# Nanobody substitutions against a bacterial cupin domain

The target is a bacterial quercetin 2,3-dioxygenase C-terminal cupin domain-containing protein.

Target sequence: MVPDREGIAPRYEQKTFPDADKRGRLRLVGSSDGRDGSVVIHQDVELFAAILNAGEQVTLPLSTGRKAWLQVVRGTVAMNGQELDVGDGAAIEGEPTLTATAKVDGTEILVFDLP

Starting nanobody, numbered sequentially along the chain: QVQLQESGGGLVQAGGSLRLSCAASERTRRGYPIGWFRQGPGKEREFAAAIIWYDGKTYYADSVKGRFTISRDNDKNTVYLQMNSLKPDDTAVYYCAALPGYTNNNPSIESHYDYWGQGTQVTVSS

The predicted pose of the binder on its target:
Amino acid sequence: MVPDREGIAPRYEQKTFPDADKRGRLRLVGSSDGRDGSVVIHQDVELFAAILNAGEQVTLPLSTGRKAWLQVVRGTVAMNGQELDVGDGAAIEGEPTLTATAKVDGTEILVFDLP
Amino acid sequence: QVQLQESGGGLVQAGGSLRLSCAASERTRRGYPIGWFRQGPGKEREFAAAIIWYDGKTYYADSVKGRFTISRDNDKNTVYLQMNSLKPDDTAVYYCAALPGYTNNNPSIESHYDYWGQGTQVTVSS
């Protein structure tokens, strides 16, 4: 699944979020209302970024009826037990959580919370 | 965006108990982890306890384990810190803080917390 509204990915890429801000956690970088210093997205979407060292894990709870997409920017991650390498992406729906565990240091991911 | 308001601080005798409250002005679909940090006289601020909102998992600094209990009330959007068997060393300004990330990792990392309350004074007399 790929974002289908103009401005989502390019706007995030044009706004600087320091690496320290994304280290070891999912950082909200895009949202419909711009909360937490995120970029405003003109649809019902939340975008998160994380930079993880090997063994670090992040979890995104998913509300009923929502889906998620995880995109690997760098490194290797296991998403709910499925291993993904750089450039890979995967969708989750119908599950209560997305759990991502980095397999190598410096793994960077984007996670989209979608309707 | 999130505003945090602590309450419940005060003066208490050693061995006594006190309950701090942290009311959050906003809850997202998932809730943010809430942590308690404290800063004693002449000391650096340090982690005391945290709760992960969505699953209720709790974390404690070694110095407070067994004496402090963190809990939440989802209906009131409030986190509590029950402090029992208080010692003079527990004297500090206690801050609640919100972590707008979602992680199973270590919620004791102060720099991950973006939102902070103003603090409430706890004084434990001997």

All structures and outcomes here are computed rather than measured, and real binding may differ.

## Mutant 1

Q: In the binder's CDR3, Gly101 grazes target Arg25 and Leu26, while Asn104 hydrogen-bonds to target Gln57 and Thr59. What's the verdict on G101N/N104G?

A: Unfavourable, with much weaker predicted binding. No reliable pose emerges. Glycine cannot supply Asn104's side-chain hydrogen bonds, and asparagine may crowd position 101. The starting design remains the incumbent.

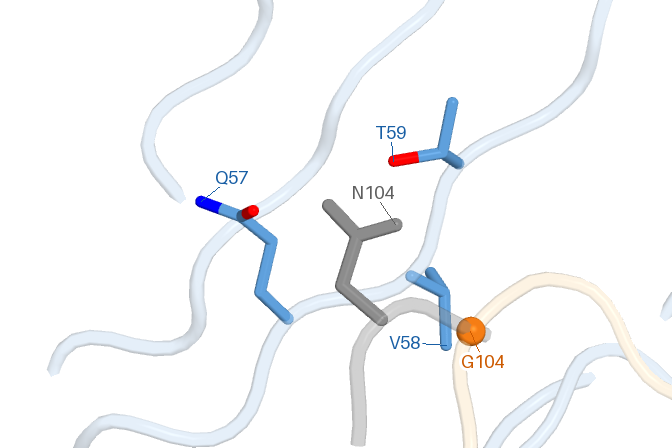
N104G near target Gln57, Val58 and Thr59, overlaid on the earlier pose, with the old side chain gray, the new orange and target residues blue. Here and below, any dashes link polar atoms that lie close in one sampled model; the text goes by what most predictions agree on, which may be fewer bonds.

## Mutant 2

Q: Binder Arg29 (CDR1) salt-bridges target Glu46. In CDR3, Tyr102 rests against target Phe48, Leu60 and Pro61, and Asn105 hydrogen-bonds to the target backbone at Gly24 and Gln57. Would you expect R29Q/Y102G/N105L to destabilise the complex?

A: Yes, the complex is likely much less stable, and the binder cannot be placed with confidence. A charge, an aromatic ring and a polar amide disappear together, so any could be responsible.

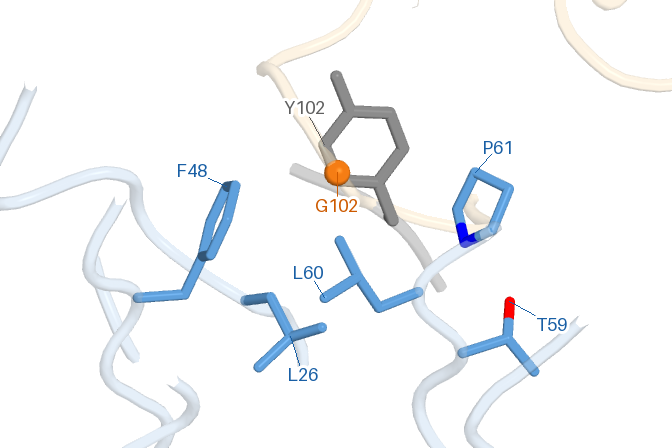
Y102G beside target Leu26, Phe48, Leu60 and Pro61.

## Mutant 3

Q: In the binder's CDR3, Pro107 and Ile109 make no lasting target contact. His112 hydrogen-bonds to target Arg23's backbone and lies against target Arg25. Would the binder bind better or worse after P107L/I109R/H112L?

A: Much better, by prediction, making this the incumbent. Arg109 salt-bridges target Glu56, Leu112 retains the packing and backbone hydrogen bond with target Arg25, and Leu107 makes no steady contact. Binder Asn106 gains hydrogen bonds to target Gly24 and Glu56. Charge pairing and a better-seated loop plausibly both help.

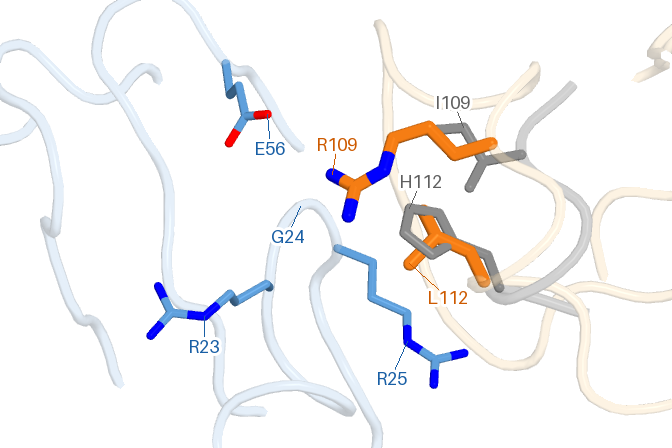
H112L/I109R with target Arg23, Gly24, Arg25 and Glu56.

## Mutant 4

Q: Binder Arg109 now pairs with target Glu56, and Leu112 leans on target Arg25. Would you keep the R109I/L112R variant or drop it?

A: Drop it; predicted binding suffers greatly. The salt bridge disappears, and Arg112, despite hydrogen-bonding to target Arg23's backbone, brings positive charge close to target Arg25. Binder Asn104 also loses contacts with target Gln57 and Val58. The charge probably suits position 109 better than 112.

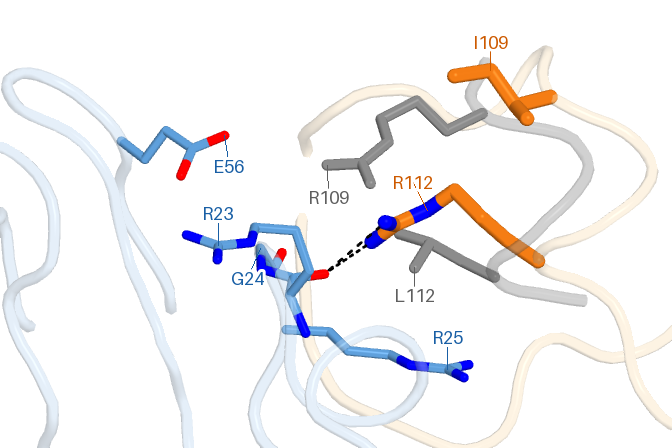
L112R/R109I with target Arg23, Gly24, Arg25 and Glu56.

## Mutant 5

Q: Binder Tyr32 (CDR1) hydrogen-bonds to target Asp36, Tyr102 covers the hydrophobic patch around target Leu60, and Thr103 (CDR3) hydrogen-bonds to target Gly24's backbone. Before I order Y32W/Y102F/T103A, does it hurt binding?

A: Yes, modelled binding suffers badly. Phe102 preserves tyrosine's contacts, but Trp32 touches target Asp36 without a hydrogen bond, and Ala103 only skims the surface. Binder Arg30 also loses its salt bridge to target Asp113. The missing polar contacts are the likelier cause.

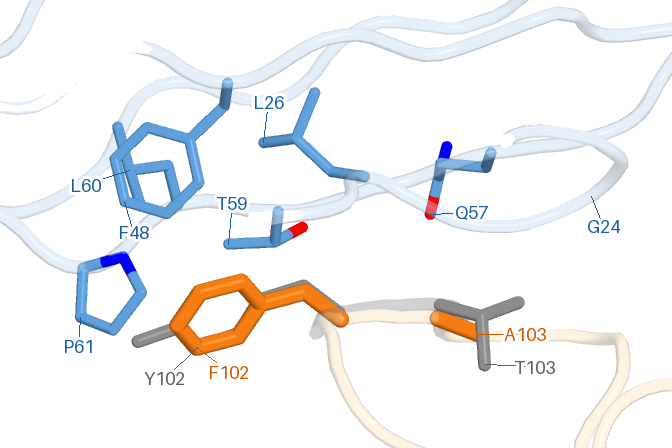
Y102F/T103A near target Gly24, Leu26, Phe48, Leu60 and Pro61.

## Mutant 6

Q: In the binder's CDR1, Thr28 brushes target Arg35. Arg30 salt-bridges target Glu46 and Asp113 and lies along Leu60 and Pro61. What verdict would you give T28D/R30W?

A: Unfavourable; predicted binding goes down. Asp28 meets target Arg35 without forming a salt bridge, and Trp30 settles against target Pro61 and Ser63. A neutral ring apparently cannot make up for arginine's pairing with the acids.

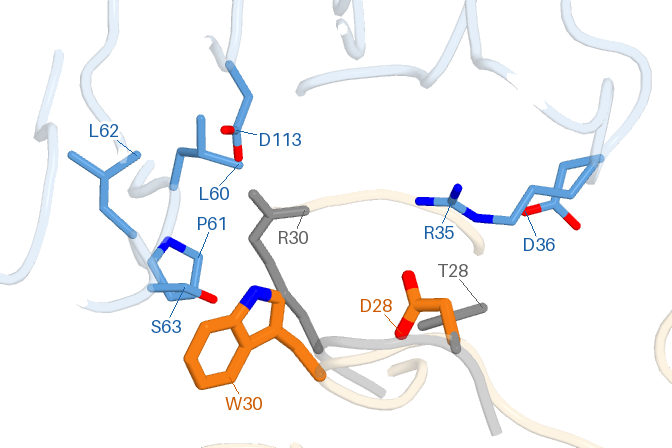
R30W/T28D near target Arg35, Pro61, Ser63 and Asp113.

## Mutant 7

Q: In the binder's CDR3, Asn105 hydrogen-bonds to the target backbone at Gly55 and Gln57, and Tyr115 to target Asp36. What's the verdict on N105T/Y115I?

A: Favourable: predicted binding improves, and this becomes the incumbent. Thr105 keeps the bond to target Gln57 and fits against both Glu56 and Gln57, while Ile115 has no steady contact. Binder Leu99 (CDR3) gains packing on target Arg25, and binder Asp114 pairs with target Arg27. Threonine's branched side chain may suit this strand, though neither substitution is tested alone.

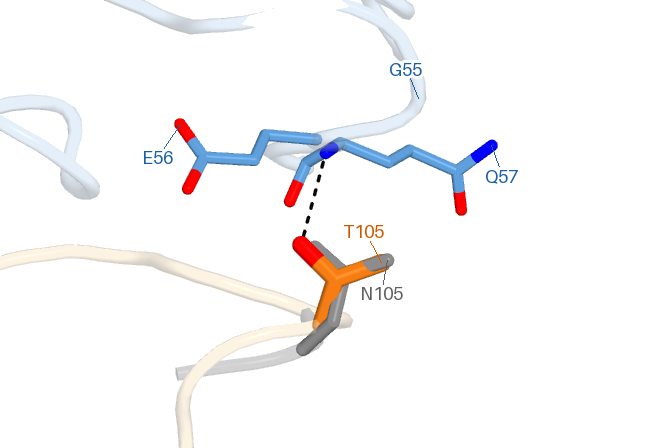
N105T beside target Gly55, Glu56 and Gln57.

## Mutant 8

Q: Binder Arg29 pairs with target Glu46 but sits near the positive target Arg35. Binder Asn106 hydrogen-bonds to target Gly24 and Glu56. Would you expect R29Y/N106T to destabilise the complex?

A: Yes, the complex is likely strongly destabilised, with no dependable pose. Tyrosine cannot form the salt bridge, and the shorter threonine may fail to span both of asparagine's partners.

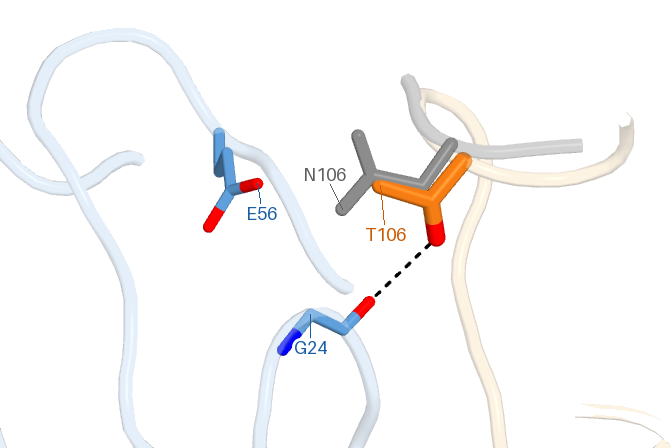
N106T near target Gly24 and Glu56.

## Mutant 9

Q: Binder Arg30 engages target Glu46 and Asp113, Gly101 just reaches target Leu26, and Tyr102 has a backbone hydrogen bond to Leu26 and covers the hydrophobic patch. Would the binder bind better or worse after R30I/G101T/Y102F?

A: Far worse, the prediction suggests, and the pose is uncertain. Phe102 keeps its contacts in mutant 5, so suspicion falls more on the lost charge at 30 or the added bulk at 101.

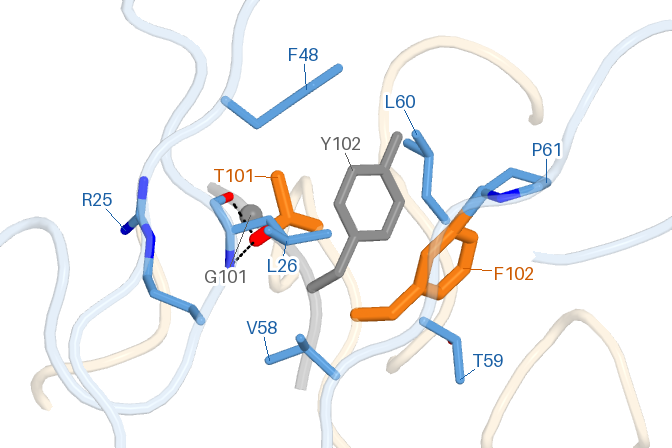
Y102F/G101T near target Arg25, Leu26, Phe48, Leu60 and Pro61.

## Mutant 10

Q: Binder Thr105 sits against target Glu56 and Gln57, Arg109 only grazes Glu56 in this incumbent, and Ile115 has no regular partner. Would you keep the T105N/R109I/I115Y variant or drop it?

A: Drop it; computed binding falls sharply. Tyr115 regains its hydrogen bond to target Asp36, but Asn105 bonds to target Gly24 instead of Gln57, and Ile109 makes no steady contact. Since this undoes mutant 7 and repeats a substitution from mutant 4, the grip around target Glu56 seems more valuable than Tyr115's bond.

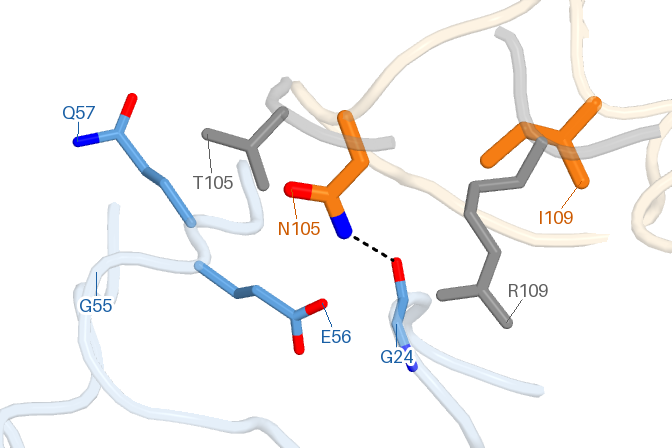
T105N/R109I with target Gly24, Gly55, Glu56 and Gln57.

## Mutant 11

Q: Binder Arg30 bridges target Glu46 and Asp113, Leu99 rests on target Arg25, and Leu107 has no stable contact. Before I order R30Y/L99D/L107A, does it hurt binding?

A: Yes, expected binding suffers heavily. None of the new residues holds onto the target, and binder Tyr102 shifts its backbone hydrogen bond from target Leu26 to Thr59. Losing the contacts at 30 and 99 may let the loops slip.

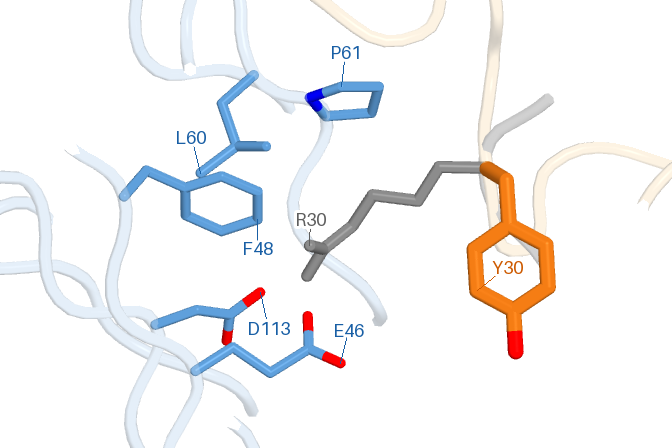
R30Y near target Glu46, Phe48, Leu60, Pro61 and Asp113.

## Mutant 12

Q: Binder Tyr54 (CDR2) lies on target Thr59 and Pro61, and the backbone of Pro100 (CDR3) hydrogen-bonds to target Arg25. What verdict would you give Y54F/P100G?

A: Favourable; predicted binding goes up, giving a new incumbent. Phe54 and Gly100 keep the same contacts, while binder Asp114 loses its pairing with target Arg27, so the contacts do not explain the gain. Perhaps the hydroxyl is unnecessary or glycine relaxes the loop.

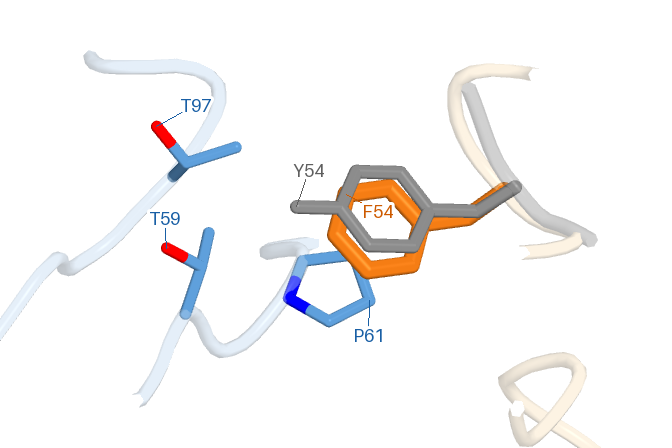
Y54F near target Thr59, Pro61 and Thr97.

## Mutant 13

Q: Binder Tyr32 touches and hydrogen-bonds to target Asp36, while Thr103 now sits lightly beside target Gly24, Gln57 and Val58. What's the verdict on Y32M/T103K?

A: Unfavourable, with far weaker predicted binding and no trustworthy pose. Methionine lacks tyrosine's hydrogen-bond donor, and lysine may be too long or too positive near target Arg25. Mutant 5 changes both positions too, so their effects remain entangled.

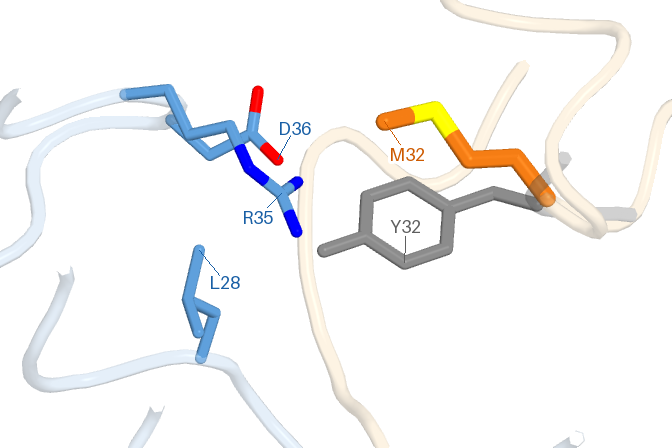
Y32M near target Leu28, Arg35 and Asp36, overlaid on the earlier pose.

## Mutant 14

Q: Binder Leu99 packs against target Arg25, and Gly100 hydrogen-bonds to the same arginine through its backbone. Would you expect L99D/G100P to destabilise the complex?

A: Yes, likely by a wide margin. Asp99 again fails to engage target Arg25 despite its opposite charge, Pro100 loses the hydrogen bond, and binder Tyr32 loses its bond to target Asp36. Earlier incumbents accommodate Pro100, so aspartate is the stronger suspect.

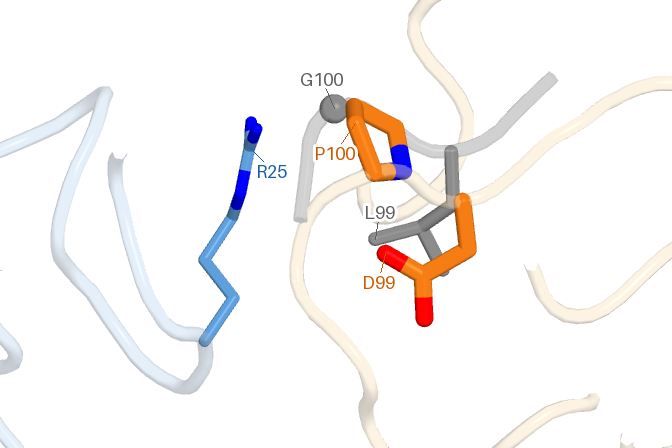
G100P/L99D beside target Arg25.

## Mutant 15

Q: Binder Phe54 contacts target Thr59 and Pro61, Thr105 lies along target Glu56 and Gln57, and Asn106 links target Gly24 and Glu56. Would the binder bind better or worse after F54Y/T105N/N106G?

A: Much worse, according to the prediction, so the incumbent stands. Tyr54 shifts from target Thr59 toward Thr97, Asn105 keeps the backbone bond to target Gln57 but packs only against Glu56, and Gly106 loses contact. Removing Asn106's hydrogen bonds probably adds to the cost of both reversions.

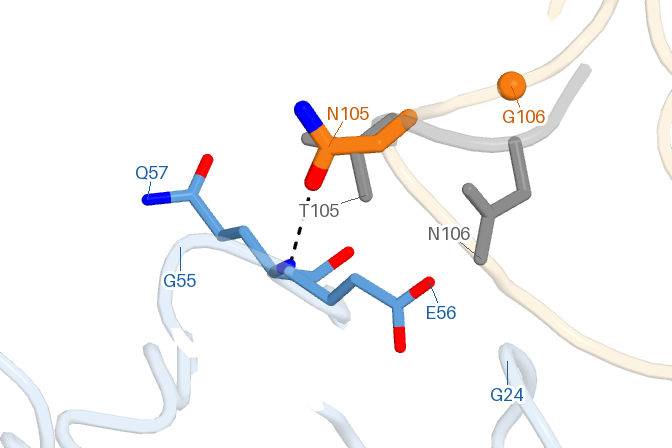
T105N/N106G with target Gly24, Gly55, Glu56 and Gln57.

## What the target wants

The best design is mutant 12, carrying Y54F/P100G/N105T/P107L/I109R/H112L/Y115I and predicted to bind far better than the start.

Final sequence: QVQLQESGGGLVQAGGSLRLSCAASERTRRGYPIGWFRQGPGKEREFAAAIIWFDGKTYYADSVKGRFTISRDNDKNTVYLQMNSLKPDDTAVYYCAALGGYTNTNLSRESLYDIWGQGTQVTVSS

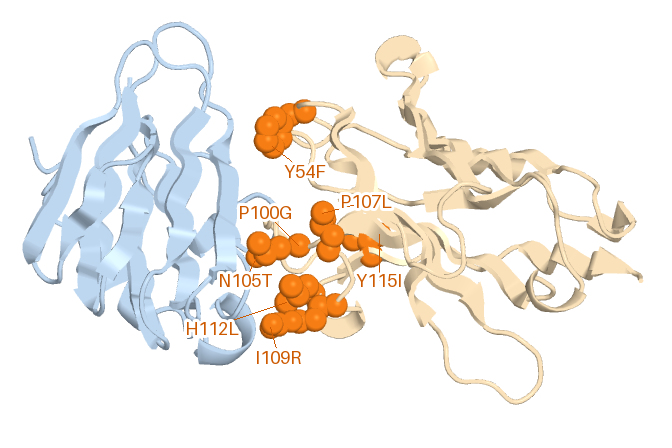
The final complex, with the target pale blue, the binder pale orange and side chains that differ from the start as orange spheres.

Because substitutions come in groups, each position's role is an inference. In CDR1, the predictions favour arginines at 29 and 30, facing target Glu46 and, for Arg30, Asp113, along with Tyr32 hydrogen-bonding to target Asp36. They favour aromatic rings at binder 54 and 102 around target Pro61.

In CDR3, the preferred pattern is polar Asn104, Thr105 and Asn106 along the target strand from Glu56 to Thr59, with Arg109 paired to Glu56. Target Arg25 appears to suit nonpolar packing from binder Leu99 and Leu112, backbone hydrogen bonds from 100 and 112, and a salt bridge from Asp114.

The predictions argue against neutralising binder 29, 30 or 109, placing aspartate at 99 or arginine at 112, enlarging Gly101, and stripping the side chains from 102, 104 or 106.